# Side-chain replacements in a minibinder against an AIDA repeat protein

A lone phenylalanine supplies the only aromatic ring at this site on the *Escherichia coli* AIDA repeat-containing protein. Around it lie strands bearing aliphatic and polar side chains, and loops rich in serine and glycine.

Target sequence, possibly a single domain: GNQYVHNGGTASDTVVNRDGWQLVNGGGLSGFTIVNQKGKLQVNAGGTATNVTLKQGGALVTSTAATVTGSNRLGNFAVENGKADGVVLESGGRLDVLEGHSAQKTRVDDGGTLAVSAGGKATGVTMTSGGALIADSGATVEGTNASGKFSID

Starting binder, 64 residues: KSIRVRSNVDPDDPDAIEERIFRPEDVPGGVLIVRIPLLVGETAELVVTRTGDKLKFILKFLPN

A model of the two together, with the target as the first chain:
């Protein structure tokens, strides 16, 4: 089903199935959300989602101004304190890396988008078929694609 | 104000690096679209947009 967690609100043990979503706004708190294939978890700036389970084909939509921790098909991931680590973006997922913030070990698969603002930095990016990368002038990106290493600065 | 893109173009030769630099004067119409065939059935689409002296680089892989 669909769920909205507003400022001061809390949610726990949500299961997000195909075409469903959970949206966590600033000041909202969500725990133990499971995102199944074609489900979406969106965590806006200042929102918090912990113990997330992001299944293959699930969409995570967030930015480095949010707090999102949990596991995905490659292991543990975290977005907190302006730093992202181990995030998988696919099937409508998106990570915005803001000015002065960073990401490492981001994987961008089919339908995923990594967007890096001026003054943002992304390292260890893996780009695969169907993925999208957006970089503003002033962003720094280093990673690999099917042809080998690439960088943008 | 510019965007520098470096990429390996030969997976069997780690020194085969191409560099492309996009400056605002390289995008006089505000939008530049480049489609690069990678392999039969695959295309990389690069879109560079300009707003004033700022550039935005968008890369998509089109699995075809």
């Amino acid at each position: 089903g669909n769920q909205y967690v507003h400022n001061g609100g809390t949610a726990s043990d949500t299961v997000v199935n195909r075409d469903g979503w959970q949206l966590v706004n600033g000041g909202g708190l969500s725990g133990f959300t499971i995102v199944n294939q074609k489900g979406k978890l969106q965590v806006n700036a200042g929102g918090t989602a912990t113990n997330v389970t992001l299944k293959q084909g699930g969409a995570l939509v967030t930015s480095t101004a949010a707090t999102v921790t949990g596991s995905n098909r490659l292991g543990n991931f975290a977005v907190e304190n302006g730093k992202a680590d181990g995030v998988v973006l696919e099937s409508g997922g998106r990570l915005d890396v803001l000015e002065g913030h960073s990401a490492q070990k981001t994987r961008v698969d089919d339908g995923g988008t990594l967007a890096v603002s001026a003054g943002g930095k992304a390292t260890g990016v893996t780009m695969t078929s169907g993925g999208a990368l957006i970089a503003d002038s002033g962003a720094t990106v280093e990673g690999t694609n099917a042809s080998g290493k690439f960088s943008i600065d | 104000k510019s965007i520098r893109v470096r990429s390996n173009v030969d997976p069997d030769d780690p020194d085969a690096i191409e560099e492309r630099i996009f400056r605002p004067e390289d995008v006089p119409g505000g939008v530049l679209i480049v489609r690069i065939p990678l392999l039969v059935g695959e295309t990389a689409e690069l879109v560079v947009t300009r707003t004033g002296d700022k550039l935005k680089f968008i890369l998509k892989f089109l699995p075809n």

The binder begins with backbone hydrogen bonds along two strands. Strand 1 pairs with target Lys149, Ser151 and Asp153, while strand 5 follows the target from Gly130 to Ser137. All structures here are predicted, and the outcomes are computed from them rather than measured. Each design is compared with the best so far, called the reference.

## F61V

Valine in place of binder Phe61, on strand 5, ranks about level with the start. It keeps the backbone bonds to target Gly130 and Gly131 and the packing against Met127, while trading Asn145 for Thr128 and Ser129. The ring appears dispensable.

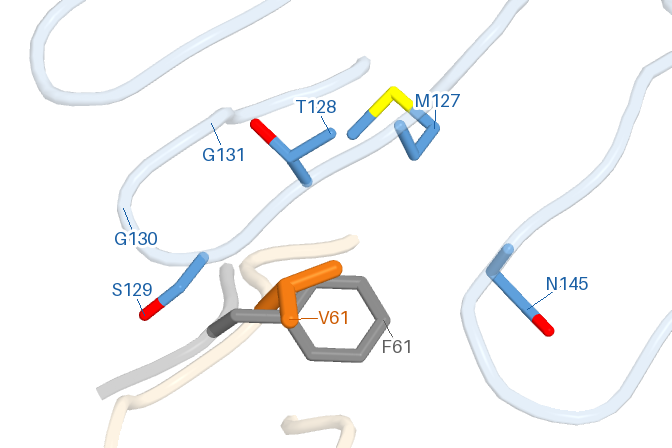
F61V, with the old side chain gray, the new one orange, and target residues including Met127 and Asn145 blue. In every panel, a dashed line is a polar contact in that particular model; the discussion ignores those that don't recur across predictions.

## R4V

On strand 1, R4V is predicted to be harmless, though no improvement. Valine loses arginine's packing against target Asp153 but retains the backbone hydrogen bond, which may be the more important contact.

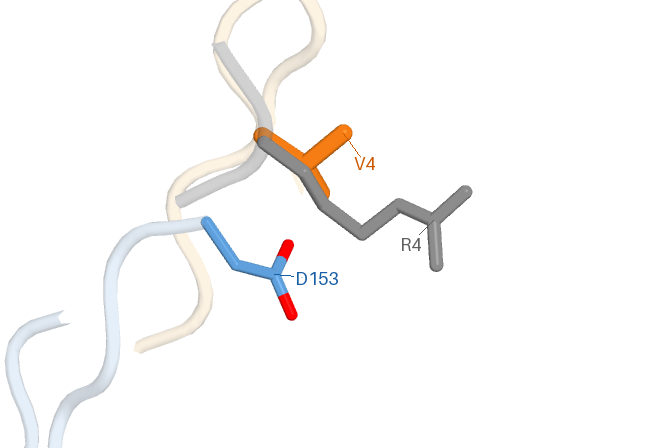
R4V beside target Asp153.

## F61Y

Tyrosine at binder position 61 leaves the ranking essentially unchanged. It preserves phenylalanine's contacts and adds a hydrogen bond to target Asn145, while binder Glu42 settles against target Ser129. A new hydrogen bond may only repay the cost of displacing water.

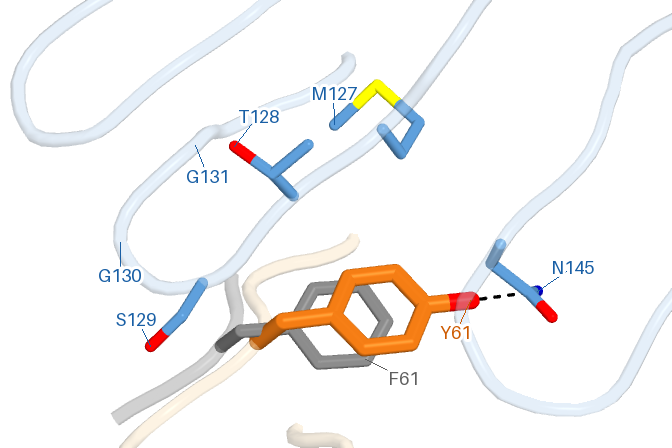
F61Y among target Met127, Ser129 and Asn145.

## L55Y

The strand 5 replacement L55Y ranks worse. Leucine hydrogen-bonds through its backbone to target Ser137, but the tyrosine design cannot be placed reliably on the target. The ring may be too bulky, although no dependable contacts are available to check this.

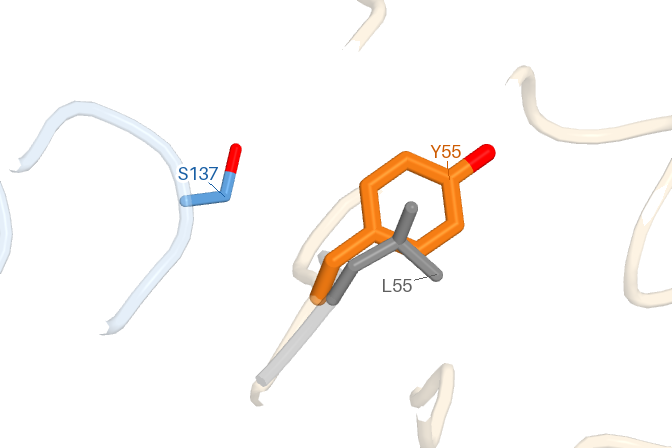
L55Y near target Ser137.

## K56R

K56R, also on strand 5, is predicted to be helpful and becomes the reference. Like lysine, arginine lies against target Ile134 and forms a salt bridge with Asp136. Its broader charged group may meet the carboxylate more favorably. Binder Glu42 also gains packing and a hydrogen bond with target Ser129, so the benefit need not be local.

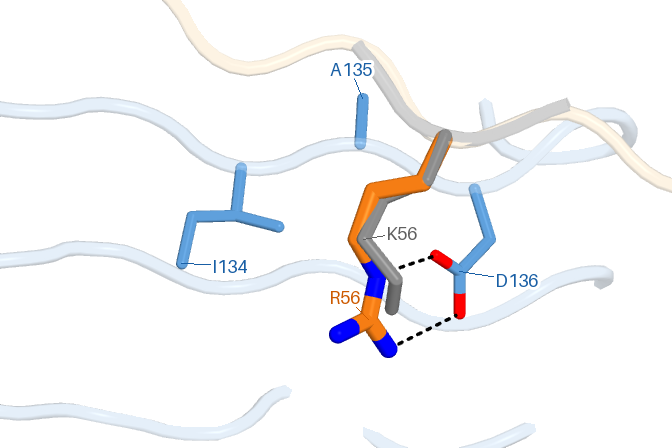
K56R with target Ile134, Ala135 and Asp136.

## V40F

Replacing binder Val40 with phenylalanine is predicted to be harmful. The loop valine rests on target Ala146, whereas the ring finds no lasting contact, suggesting that a compact side chain fits better. Binder Phe61 gains contact with target Ser129 without rescuing the design.

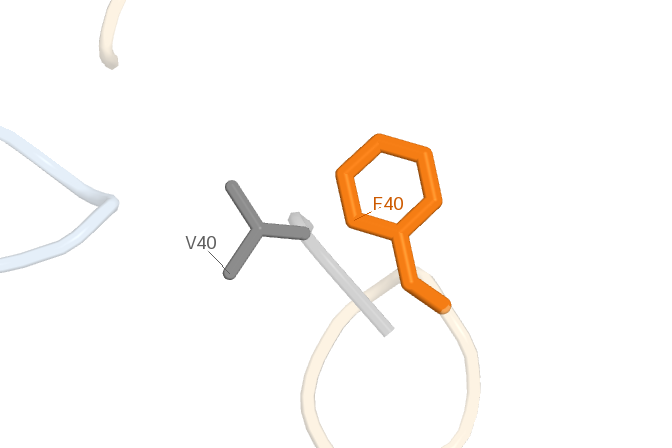
V40F, with the old binder overlaid on the new pose and no target residue near enough to draw.

## E42Q

With glutamine replacing Glu42 on binder strand 4, the design ranks worse. The hydrogen bond to target Ser129 survives, but packing there disappears, as does the contact between binder Val40 and target Ala146. Removing the charge may loosen this local arrangement.

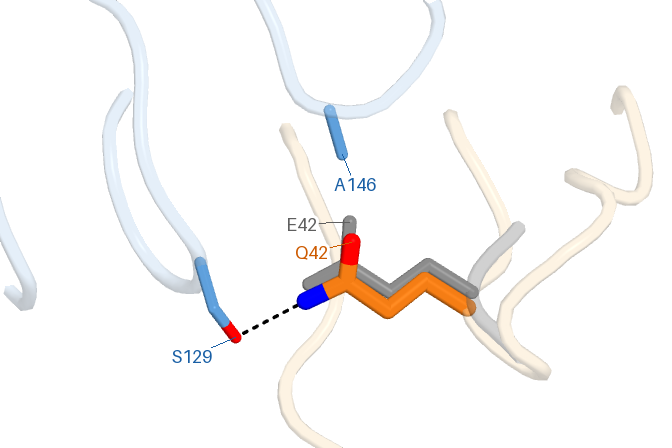
E42Q near target Ser129 and Ala146.

## K60R

K60R ranks far better and joins K56R in the reference. Both side chains lie against target Ala132 from strand 5, and binder Ser7 now contacts target Phe150. Arginine's flat end may cover the small alanine more effectively, but these contacts hardly explain so large a gain.

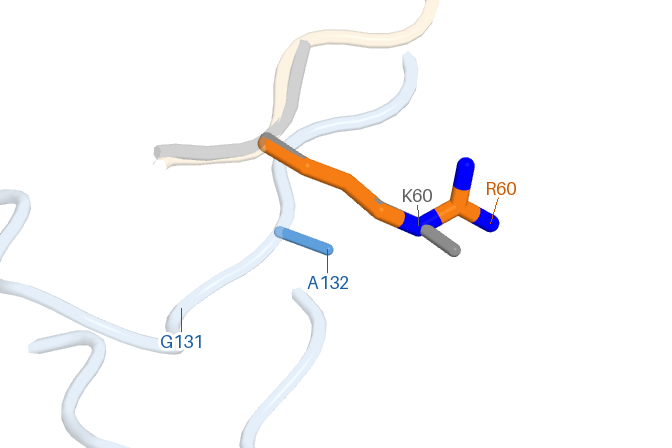
K60R beside target Gly131 and Ala132.

## K54E

Reversing a strand 5 charge with K54E is predicted to be harmful. Both residues only graze target Ser137, and binder Ser7 loses its contact with target Phe150. Repulsion from nearby target Asp136 is a possible cause, though no direct contact shows it.

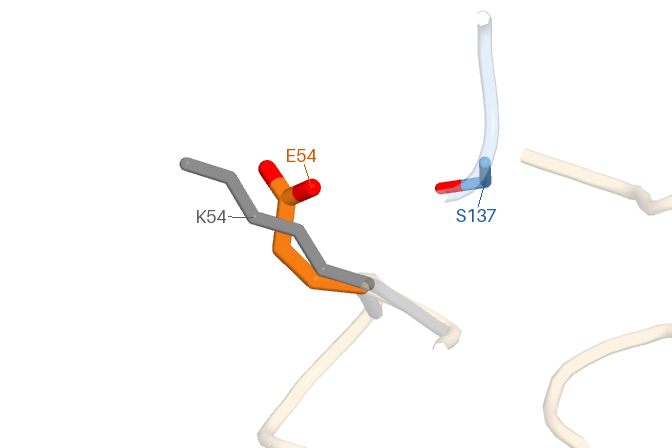
K54E near target Ser137.

## P11Y

The loop replacement P11Y ranks worse. Tyrosine packs against target Ser147, which proline only brushes, while binder Ser7 parts from target Phe150. Accommodating the ring may cost more than the added contact returns.

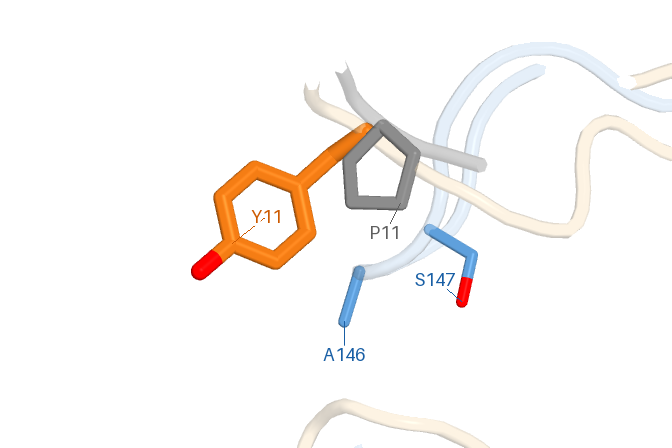
P11Y beside target Ala146 and Ser147.

## E42D

Shortening binder Glu42 to aspartate is predicted to be very harmful. The charge and the hydrogen bond to target Ser129 remain. Binder Phe61 gains a backbone bond to target Gly131, while binder Ser7 loses target Phe150. A shorter reach might shift the binder, but the size of the penalty remains unexplained.

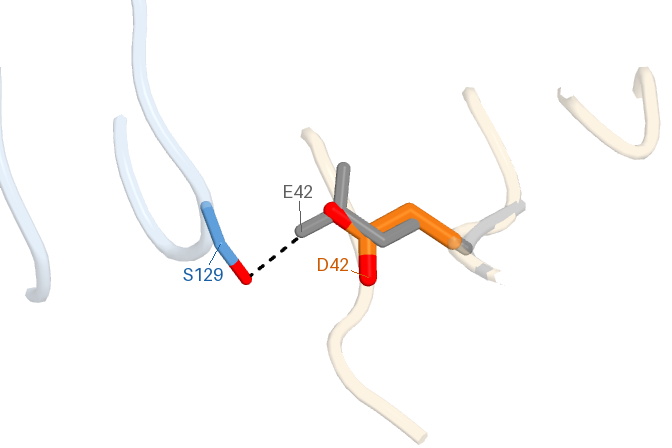
E42D with target Ser129.

## V5M

V5M, on strand 1, makes little difference to the ranking. Methionine keeps valine's contact with target Ile152 and also reaches Phe150. Binder Ile3 gains target Ile152 and binder Phe61 bonds to target Gly131, but binder Ser7 leaves target Phe150, so gains and losses may cancel.

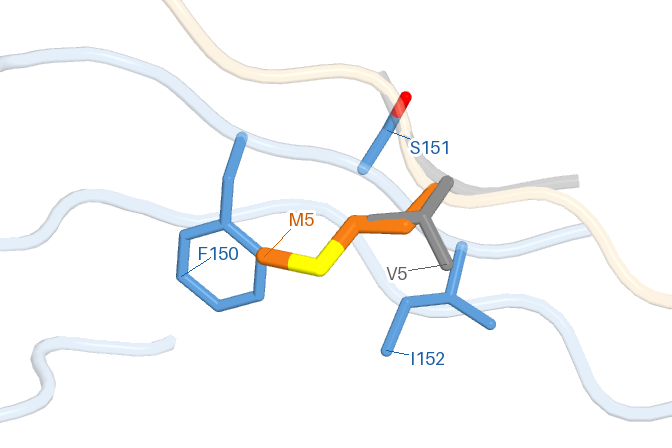
V5M alongside target Phe150, Ser151 and Ile152.

## F57L

Leucine in place of binder Phe57 ranks far better and is carried forward. This strand 5 position keeps its backbone bond to target Ala135 and its packing against Ile152.

The changes lie elsewhere. Binder Leu59 reaches target Phe150, binder Pro11 meets target Ser147, and binder Ser7 exchanges target Phe150 for a hydrogen bond to Asn145. A smaller hydrophobic side chain plausibly lets the surfaces settle together more closely.

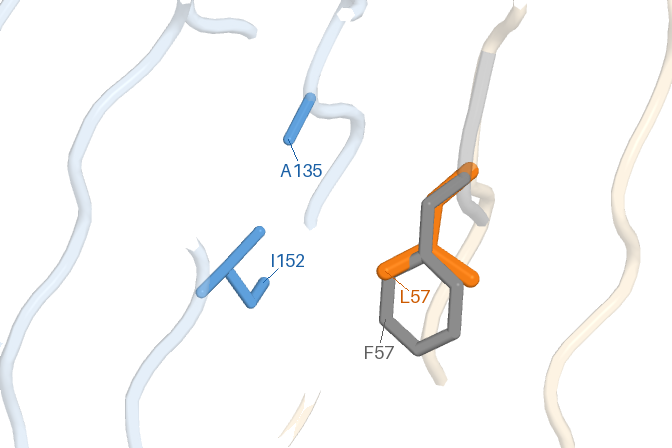
F57L with target Ala135 and Ile152.

## E42L

E42L is predicted to be harmless, and the reference stands. Binder Glu42 now only skims target Ser129 and Ala146, as does leucine, while binder Leu38 gains contact with target Ser147. Without its earlier hydrogen bond, position 42 seems less demanding.

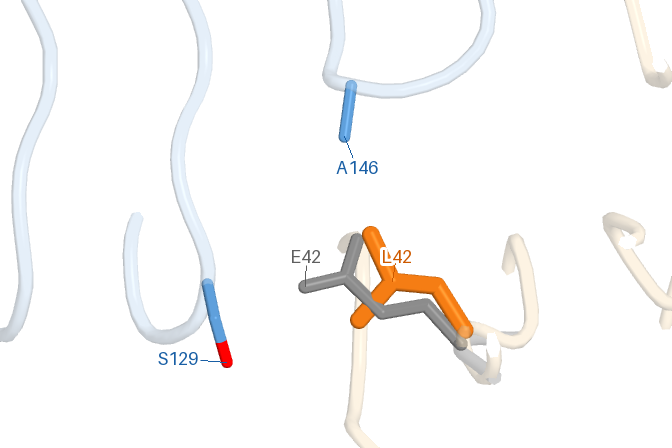
E42L near target Ser129 and Ala146.

## S7V

Changing binder Ser7 to valine ranks better, giving a new reference. Serine's hydrogen bond to target Asn145 is lost, and valine makes only glancing contact with Lys149 and Phe150. However, target Ser147 gains hydrogen bonds from binder Asn8 and packing from binder Leu38. Valine favors strand geometry, so it may help by steadying strand 1 and positioning its neighbor.

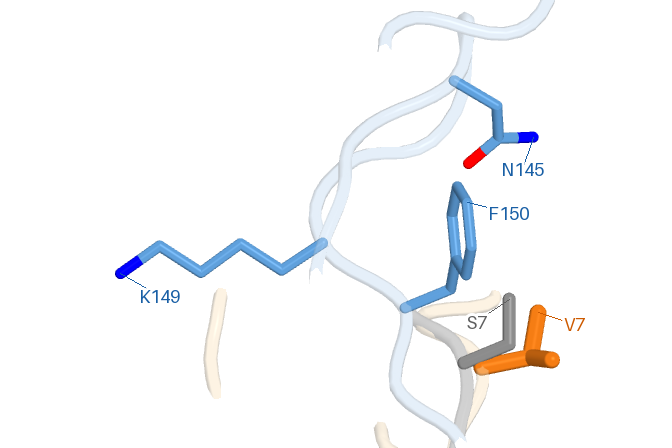
S7V among target Asn145, Lys149 and Phe150.

## L59V

Trimming binder Leu59 to valine ranks about the same. Packing against target Leu133 and Phe150 disappears, while the backbone bond to Leu133 persists. Strand pairing may matter more here than side-chain reach.

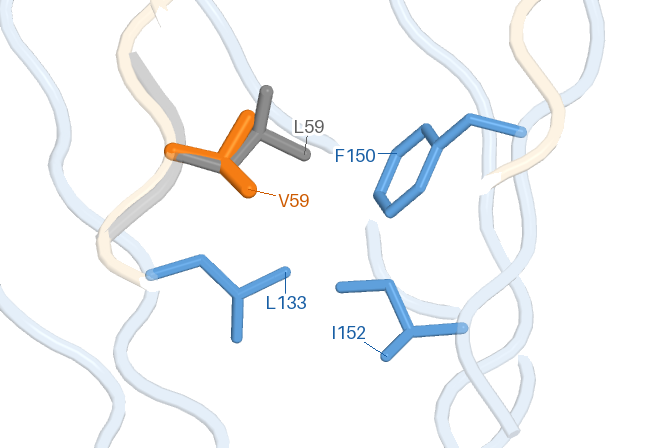
L59V with target Leu133, Phe150 and Ile152.

## P11I

Isoleucine at binder position 11 is predicted to be harmless but brings no gain. It rests against target Ser147 as proline does. Proline's rigidity therefore seems unnecessary, and tyrosine's earlier penalty may reflect bulk, although the reference has since changed.

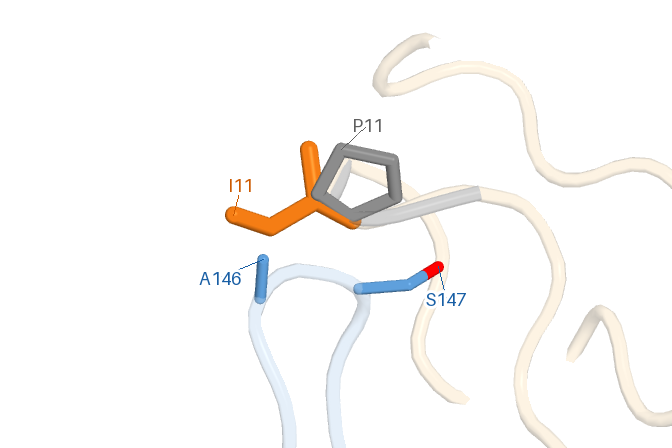
P11I beside target Ala146 and Ser147.

## S2D

The ranking holds steady with S2D, near the binder's amino terminus. Both residues scarcely reach target Ser137 and Asp153, which probably explains why the charge is tolerated. Binder Val5 gains packing against target Ile152 without evident benefit.

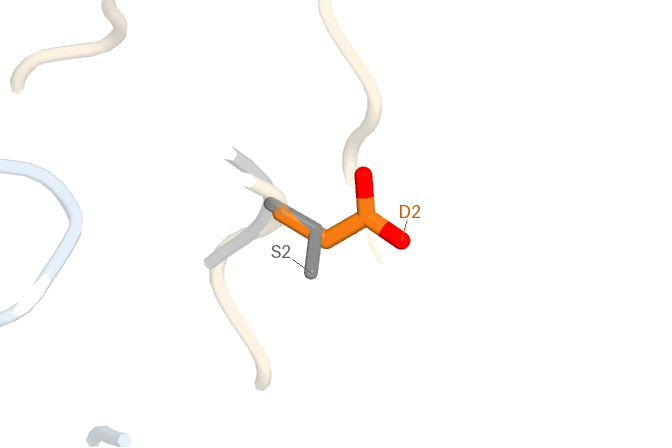
S2D, with no target residue close enough to show.

## E42Q in the S7V/K56R/F57L/K60R background

Applied to this reference, E42Q ranks about the same. Glutamate and glutamine both sit at the fringe of target Ser129, Asn145 and Ala146, and binder Phe61 adds a backbone hydrogen bond to target Ser129. The same replacement ranks worse when binder Glu42 engages that serine directly, suggesting that its effect depends on the surrounding interface.

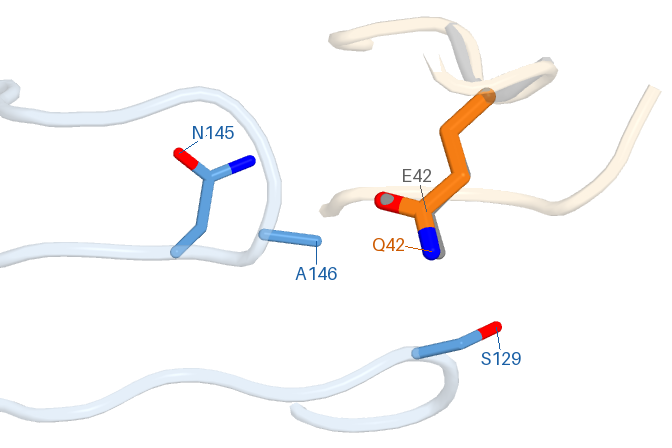
E42Q near target Ser129, Asn145 and Ala146.

## What this target wants from a binder

The best design carries S7V/K56R/F57L/K60R. It ranks far better than the start, and its interface is predicted with confidence.

Final sequence: KSIRVRVNVDPDDPDAIEERIFRPEDVPGGVLIVRIPLLVGETAELVVTRTGDKLRLILRFLPN

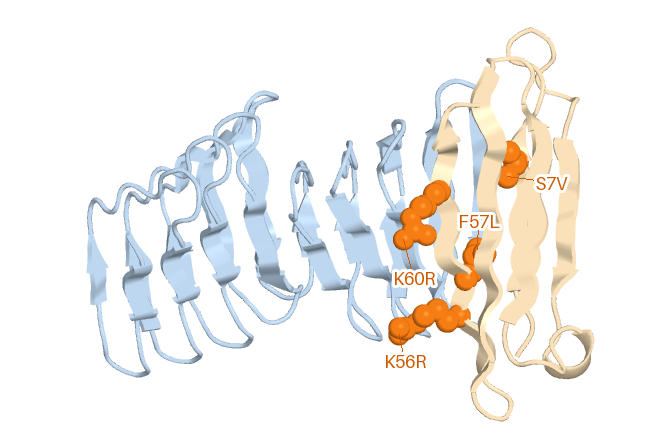
The final complex, with the target pale blue, the binder pale orange, and side chains that differ from the start as orange spheres.

The predictions favor backbone pairing through binder strands 1 and 5, carried by positions 4, 6 and 8 and by 55, 57, 59 and 61. On strand 5, they prefer arginine at 56, against target Ile134 and Asp136, and at 60, over target Ala132. Leucine outranks phenylalanine at 57, against target Ile152. On strand 1, they prefer valine to serine at 7, with binder Asn8 hydrogen-bonding to target Ser147.

Binder positions 5, 59 and 61 accept the largely hydrophobic alternatives tried, and position 11 accepts proline or isoleucine. The predictions disfavor the aromatic replacements at 11, 40 and 55, and glutamate at 54. Wherever binder position 42 hydrogen-bonds to target Ser129, they favor keeping both the length and the charge of glutamate.